Interviewer: What surface of the target does the binder cover?

Designer: The target is a GNAT family N-acetyltransferase from Tenacibaculum. The binder, a 91-residue minibinder, lays its second and third helices over a patch of helices, loops and strand where acidic and hydrophobic side chains mix. All structures and outcomes here are computed predictions, not measurements, and real binding may differ.

Interviewer: The target sequence is: MIIEHYTEKYYEEFKELSYSWLKEYDLLEESDEIMLNNPELIINNGGYIFIALHDNTLIGTISLEKINNKEYEILKLGVSKEHQGKGIGKKLMEYVIQLGKEKEILKLILHSNRKLTSAISLYTKLGFEEINLVENKFLTADIKMELKML

The starting binder is: SEEEIRRLREEAERLARELSRRFREAIERGERRRGEMSPEEERKLRRLRYSQYNVERLSRYLEAGNPSKRLLEYFVRQFKRFERKLERLLQ

Predicted complex (target, then binder):
């Protein structure tokens, strides 16, 4: 498995993987479609999109949206069904956490839903803590978490 | 053309500013009534805040970098869609 920067050639695979799990869990909403139909907006605004590849096939994604110079939001962490349960999500999270340290980012945040129990367990083990959800960025989110970095 | 791109950017920026103002005013009106709202009114306020967030997000994308004509057309379409959504939420 190799983690690389997203490029436009992966647009359809990136979109399909994200739509698949969002639809499966009934979490797909308008703010997701804005990003998924135009992923370059994340990059143009100073964010990052990373993909996990196995034999040149996209098997996982993770994105970082820039909020400001010291704060980024993790979006669209996903692993293809055929490759779930192999620690790929953990490796993608660790990759962006390490990137955050190298870039001197002070905080990573995320929004999730409590029915995604596997993901929330992973975030907790990585040191993310639940914080007050005061934003309405996602109608389908019922938990907000943060990792304060040093 | 360069002129066409300039006109699209100006239109997108104008729509973004007007929408930002209108959503802010609608949300402030709802906030003054917090604690006295029905579940339906609470749901409407939440949807106003969600839409405001997306308008602001698109506005930041519009300001970042140098969007192509395709992206500028997309921004104009999205702002007009949010304008219609605001009108439905205020009815």
């Amino acid at each position: 498995m190799i983690i690389e920067h997203y490029t436009e050639k992966y647009y359809e695979e990136f979109k399909e993987l994200s739509y698949s799990w969002l639809k499966e869990y009934d979490l797909l909403e308008e703010s997701d479609e804005i990003m998924l139909n135009n992923p370059e907006l994340i990059i143009n605004n100073g964010g990052y999109i990373f993909i996990a590849l196995h034999d040149n096939t996209l098997i996982g994604t993770i994105s970082l949206e820039k909020i400001n110079n010291k704060e980024y939001e993790i979006l669209k962490l996903g692993v293809s069904k055929e490759h779930q349960g192999k620690g790929i999500g953990k490796k993608l999270m660790e990759y962006v956490i390490q990137l955050g340290k190298e870039k001197e980012i002070l905080k990573l945040i995320l929004h999730s839903n409590r029915k995604l129990t596997s993901a929330i367990s992973l975030y907790t083990k990585l040191g993310f803590e639940e914080i007050n959800l005061v934003e309405n960025k996602f109608l389908t989110a019922d938990i907000k978490m943060e990792l304060k970095m040093l | 053309s360069e002129e066409e791109i300039r006109r699209l950017r100006e239109e997108a920026e104008r729509l973004a500013r007007e929408l930002s103002r209108r959503f802010r005013e609608a949300i402030e009106r709802g906030e003054r009534r917090r604690g006295e709202m029905s579940p339906e009114e609470e749901r409407k306020l939440r949807r106003l805040r969600y839409s405001q967030y997306n308008v602001e997000r698109l506005s930041r994308y519009l300001e970042a970098g140098n969007p192509s004509k395709r992206l500028l057309e997309y921004f104009v379409r999205q702002f007009k869609r949010f304008e219609r959504k605001l009108e439905r939420l205020l009815q």

Each round mutates the running best and is compared with it. What about R57H, L58A and L71H together?

Designer: In the binder's second helix, Arg57 bonds to the target's Ser31 backbone and Glu65, and Leu58 rests on Ile34. Leu71, in the third helix, lies against the target's Glu40 and Leu41. The combination is predicted to be strongly deleterious. The histidines hydrogen-bond to Glu65 and Glu40, but Ala58 has no stable partner and the binder's Arg70 loses the target's Asn38. No single mutation can be blamed.

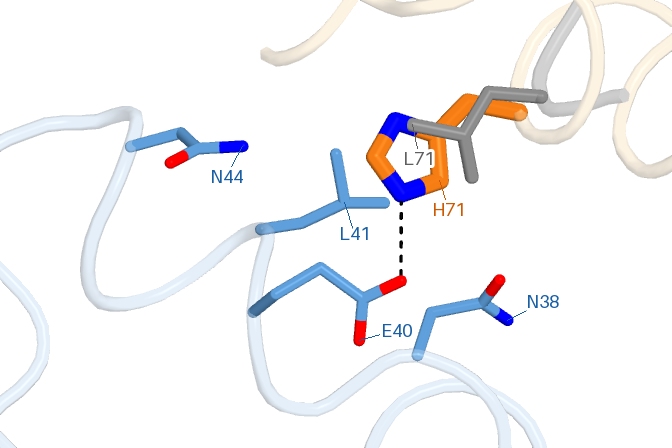
L71H beside target Asn38, Glu40, Leu41 and Asn44, with the old side chain gray, the new one orange and target residues blue. In every panel, a dashed line is a polar contact in that particular model; the text counts only contacts that most of the models share.

Interviewer: And R57L alone?

Designer: This replaces the arginine that salt-bridges to the target's Glu65 and hydrogen-bonds to its Ser31 backbone. It is predicted to be damaging. Leucine only grazes Glu65, and having neither charge nor a side-chain donor, it probably cannot satisfy these polar partners.

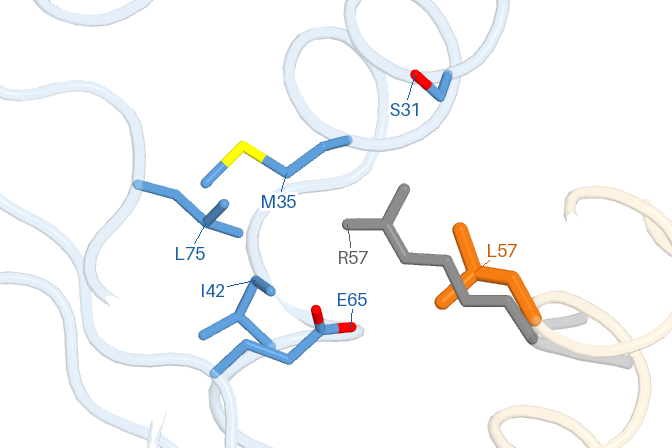
R57L with target Ser31, Met35, Ile42, Glu65 and Leu75.

Interviewer: What does Y61W do?

Designer: Tyr61, in the second helix, covers the target's Leu41 and Asn45 and hydrogen-bonds to Glu65. Tryptophan is predicted to be neutral, so the running best stands. It gives up that bond but adds Ile34 and Ile42, and the extra hydrophobic contact may offset the loss.

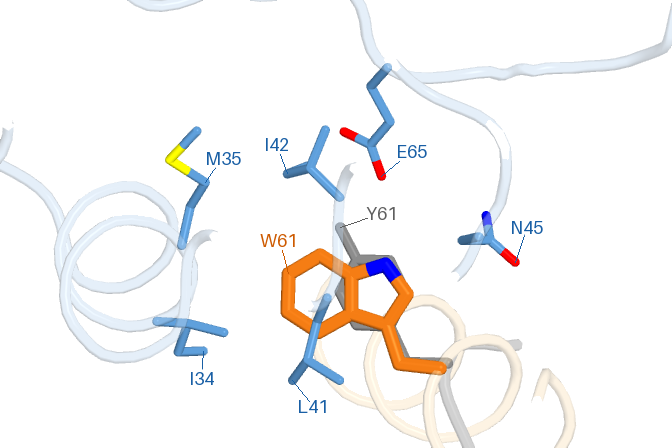
Y61W among target Ile34, Met35, Leu41, Ile42, Asn45 and Glu65.

Interviewer: How about L71F?

Designer: Leu71 sits against the target's Glu40 and Leu41. The mutation is predicted to be deleterious. Phenylalanine keeps both and reaches Asn38, but the binder's Arg70 loses its hydrogen bond to that asparagine. The ring may crowd its neighbour.

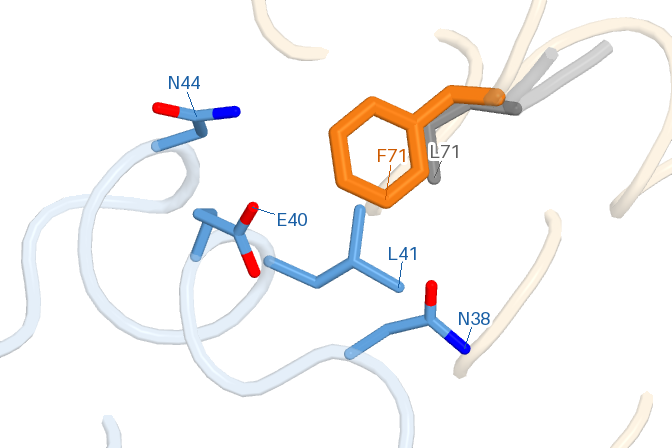
L71F with target Asn38, Glu40, Leu41 and Asn44.

Interviewer: R60D reverses a charge. What follows?

Designer: Arg60, in the second helix, only brushes the target's Asn45. The reversal is predicted to be tolerated, without gain. Aspartate is just as peripheral, which probably explains it.

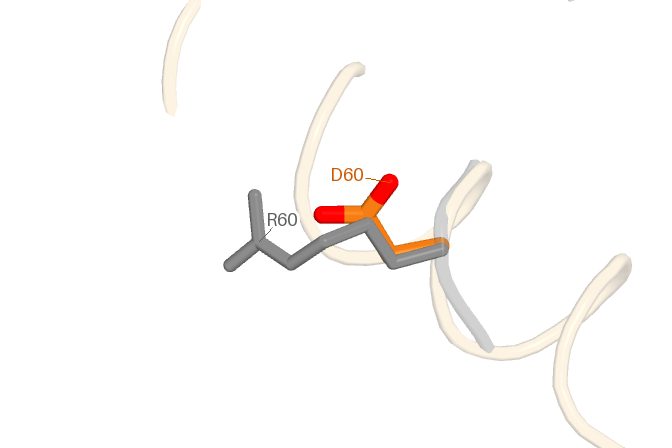
R60D, with no target residue near enough to draw.

Interviewer: What about Y50Q, R57Q and L71D?

Designer: Tyr50, in the second helix, hydrogen-bonds to the target's Glu29 and the backbone of Glu30 and Ser31, while lying against Lys137, Phe138 and Leu139. Arg57 holds Ser31 and Glu65, and Leu71 meets Glu40 and Leu41. The set is predicted to be severely damaging. Gln50 retains only Glu29 and Leu139, Gln57 only Glu65, and Asp71 puts negative charge beside Glu40. The binder's Arg70 also loses both partners. Any of these could contribute.

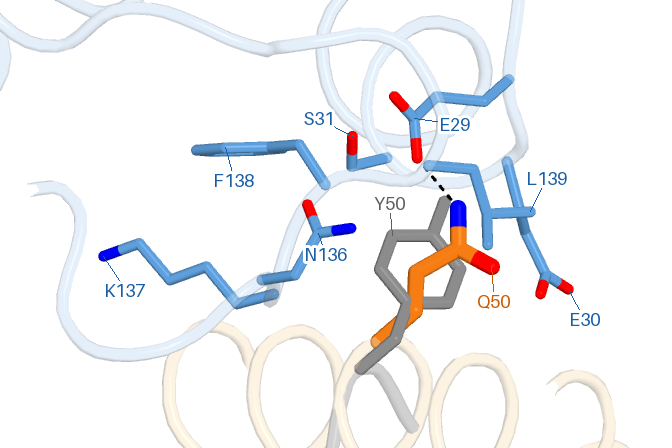
Y50Q with target Glu29, Glu30, Ser31 and the loop from Asn136 to Leu139.

Interviewer: And F75L?

Designer: Phe75, in the third helix, touches just the target's Leu41. Shrinking it is predicted to be strongly deleterious. Leucine makes no lasting contact, and the binder's Arg70 and Leu71 lose Asn38 and Glu40, respectively. The ring probably helps seat this stretch of helix.

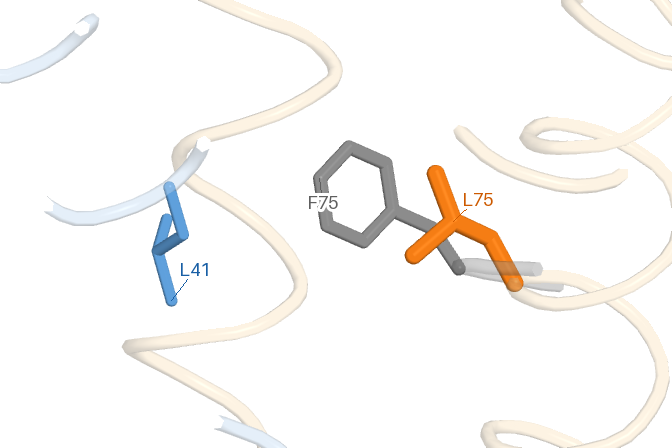
F75L beside target Leu41.

Interviewer: What happens with R70L?

Designer: Arg70, also in the third helix, hydrogen-bonds to the target's Asn38 and salt-bridges to Glu40. Leucine is predicted to be damaging. It engages neither, which suggests that this spot needs a long, positively charged donor.

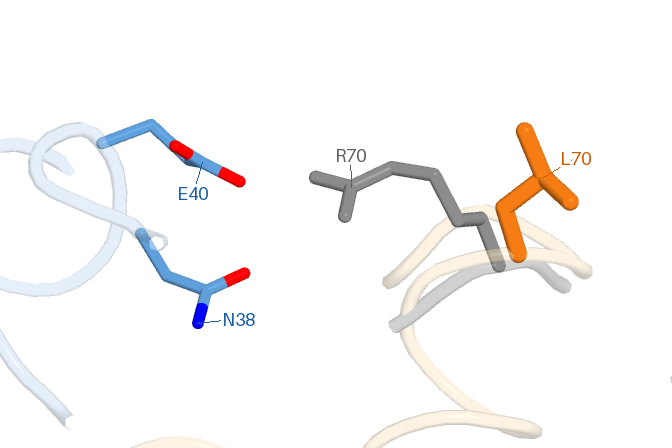
R70L with target Asn38 and Glu40.

Interviewer: How does Y61V fare?

Designer: It replaces the tyrosine that meets the target's Leu41, Asn45 and Glu65, and is predicted to be highly deleterious. The binder cannot be placed with confidence, so there are no new contacts to interpret. Valine may be too small for a space that tyrosine and tryptophan both fill.

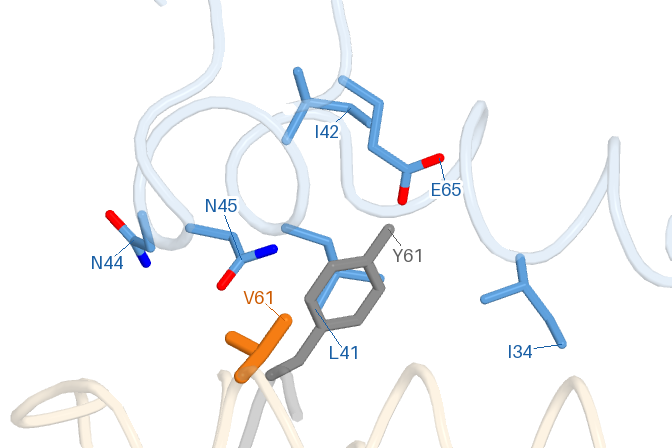
Y61V with target Ile34, Leu41, Ile42, Asn44, Asn45 and Glu65.

Interviewer: And R47E?

Designer: Arg47, in the second helix, skims the target's Leu139. Glutamate is predicted to be neutral. It makes the same glancing contact, so charge seems to matter little here.

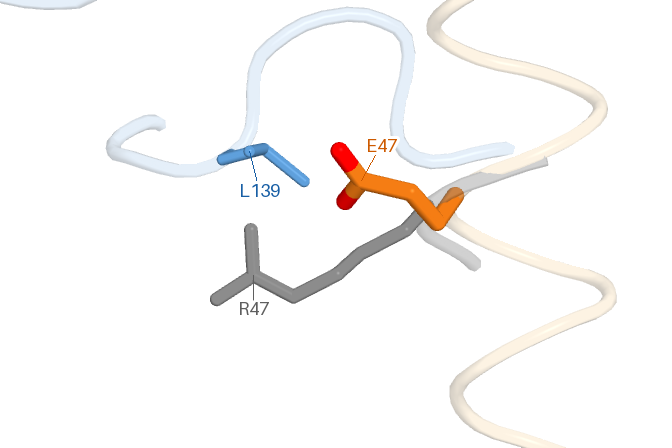
R47E near target Leu139.

Interviewer: What about N54L?

Designer: Asn54, in the second helix, lies against the target's Ser31 and Ile34. The mutation is predicted to be beneficial, and this design becomes the running best. Leucine keeps both contacts and adds Glu30. The asparagine made no hydrogen bond to the target, so a nonpolar side chain of similar size probably suits Ile34 better at little cost.

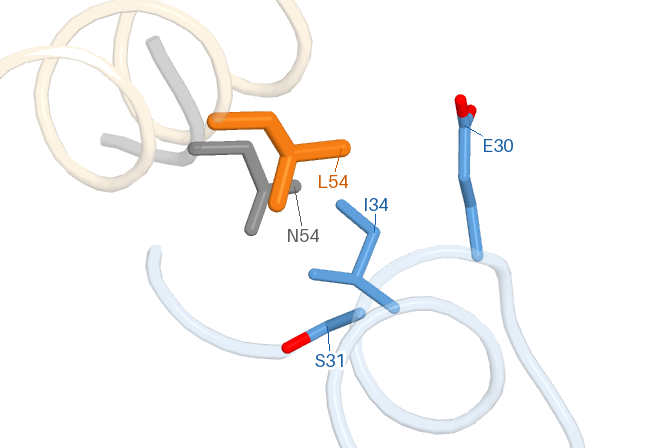
N54L with target Glu30, Ser31 and Ile34.

Interviewer: What does R46P do?

Designer: Arg46, in the second helix, leans on the target's Leu139 in the running best. Proline is predicted to be tolerated, but is no improvement and is not kept. It has no steady partner, so the arginine's contact seems dispensable.

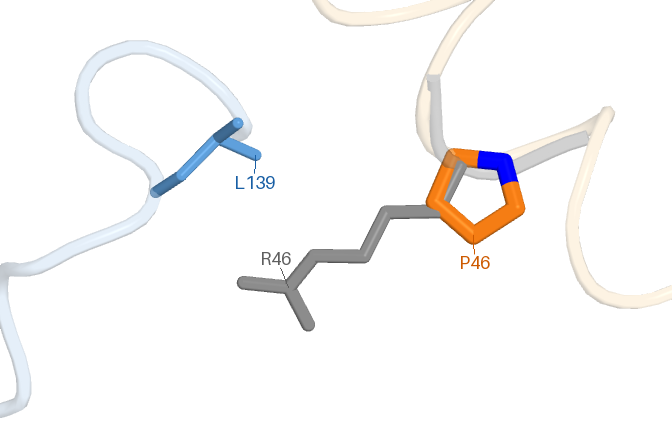
R46P near target Leu139.

Interviewer: And L54W?

Designer: Leu54 fits against the target's Glu30, Ser31 and Ile34. Tryptophan is predicted to be strongly damaging. It trades Glu30 and Ile34 for Met35 and a hydrogen bond to the Lys137 backbone, while the binder's Arg57 loses Ser31. The ring is probably too bulky and shifts the interface.

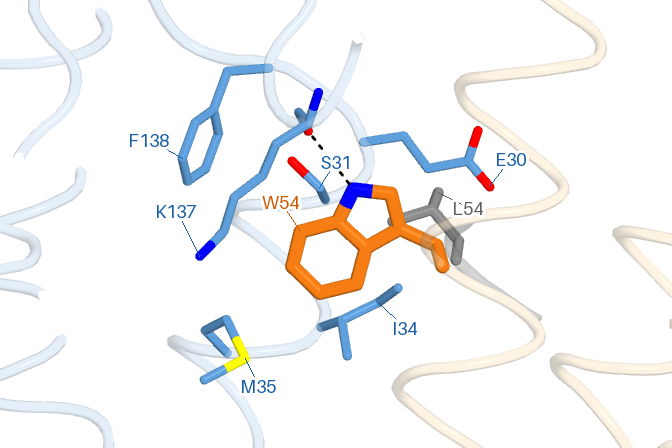
L54W with target Glu30, Ser31, Ile34, Met35, Lys137 and Phe138.

Interviewer: What of Y53H, Y61F and R81K together?

Designer: In the second helix, Tyr53 rests on the target's Lys137, and Tyr61 meets Leu41, Asn45 and Glu65. Arg81, in the third, salt-bridges to Glu30. The trio is predicted to be advantageous, and all three join Leu54 in the running best. Each keeps its partners, though Phe61 touches Glu65 without a hydrogen bond, and the binder's Leu58 regains contact with Ile34. Such small differences do not clearly explain the gain, and no one mutation can take the credit.

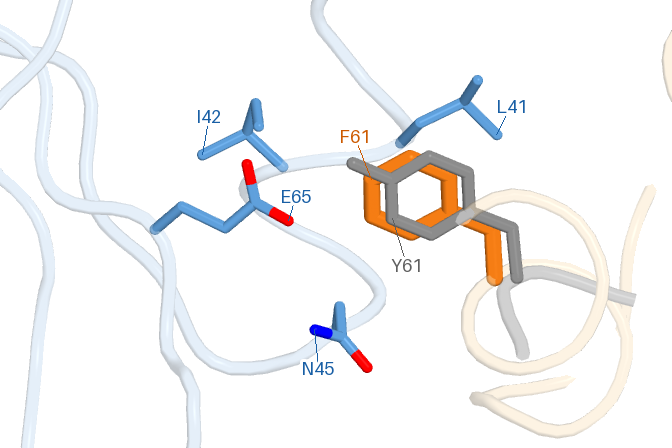
Y61F with target Leu41, Ile42, Asn45 and Glu65.

Interviewer: How does F61V compare?

Designer: Phe61 spans the target's Leu41, Asn45 and Glu65. Valine is predicted to be highly deleterious. It reaches only the first two, and the binder's Arg57, Leu58 and Ala64 lose Ser31, Ile34 and Asn45, respectively. A ring here seems to keep its neighbours in position.

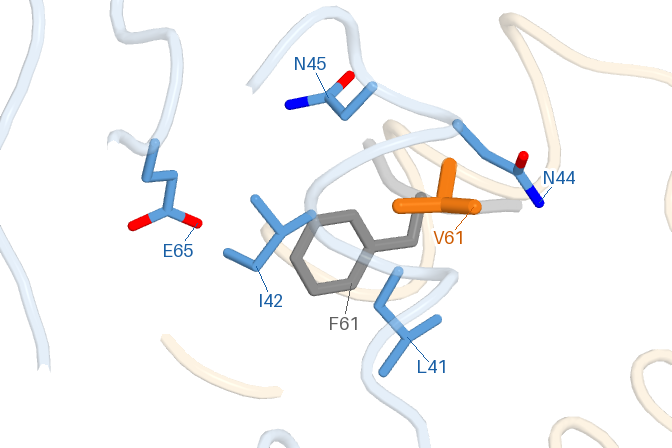
F61V with target Leu41, Ile42, Asn44, Asn45 and Glu65.

Interviewer: And R46F, F61L and Y74H?

Designer: Arg46 now salt-bridges to the target's Glu135, Phe61 covers Leu41, Asn45 and Glu65, and Tyr74, in the third helix, hydrogen-bonds to Asn38. Together they are predicted to be severely damaging. Phe46 settles on Leu139, Leu61 swaps Glu65 for Met35, and His74 keeps Asn38. The binder's Leu54, Arg57 and Lys81 lose Ile34, Ser31 and Glu30, respectively. Removing the ring at 61 is a plausible cause, but it is not isolated.

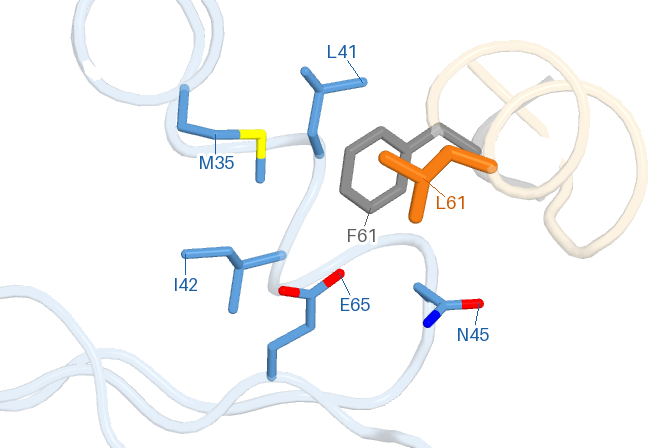
F61L with target Met35, Leu41, Ile42, Asn45 and Glu65.

Interviewer: What happens with Q78Y?

Designer: Gln78, in the third helix, hardly reaches the target's Glu30. Tyrosine is predicted to be strongly deleterious. It hydrogen-bonds to Glu30 and touches Ile34, but the binder's Arg57 loses the Ser31 backbone and its Ala64 leaves Asn45. The added bulk may lever the second helix out of place.

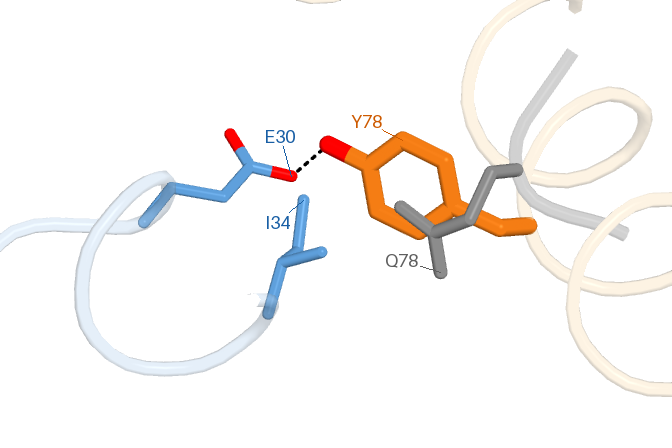
Q78Y with target Glu30 and Ile34.

Interviewer: And R46Y, L58M and A64Y?

Designer: Arg46 pairs with the target's Glu135, Leu58 rests on Ile34, and Ala64, in the loop after the second helix, touches Asn45. This combination is predicted to be highly damaging. Tyr46 gains Asn136, Leu139 and a hydrogen bond to the Phe138 backbone, but Met58 scarcely meets Ile34, Tyr64 has no stable partner, and the binder's Arg57 loses Ser31. The losses apparently outweigh the gains, though their shares are unknown.

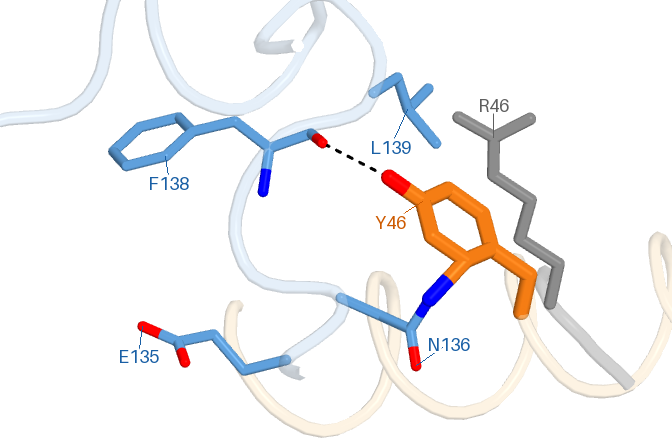
R46Y with target Glu135, Asn136, Phe138 and Leu139.

Interviewer: Which design is best overall?

Designer: The one carrying Y53H, N54L, Y61F and R81K, which is predicted to be far better than the start and has a confidently modelled interface. Its sequence is: SEEEIRRLREEAERLARELSRRFREAIERGERRRGEMSPEEERKLRRLRYSQHLVERLSRFLEAGNPSKRLLEYFVRQFKKFERKLERLLQ

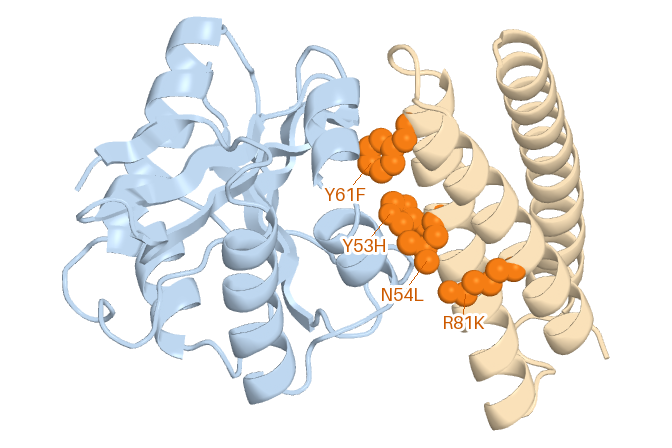
The final complex, with the target pale blue, the binder pale orange and the side chains that differ from the start as orange spheres.

Interviewer: What does this target want from a binder?

Designer: The predictions favor hydrophobic side chains of the right size over the target's Ile34 and Leu41: leucine at binder positions 54 and 71, an aromatic ring at 61 and phenylalanine at 75. They also favor positive charges facing the target's glutamates, with Arg57 at Glu65 and Arg70 at Glu40.

The best model also has the binder's Tyr50 spanning two target loops, His53 on Lys137, Leu58 on Ile34, Tyr74 on Asn38, and Lys81 and Lys85 paired with Glu30, though none of these is tested alone. Binder positions 46, 47 and 60 each tolerate a drastic mutation.

The predictions disfavor valine at 61, leucine at 57, 70 or 75, and bulky rings at 54, 71 or 78. Above all, they argue against gaining a new contact at the expense of the hydrogen bonds from the binder's Arg57 and Arg70 to the target's Ser31 and Asn38.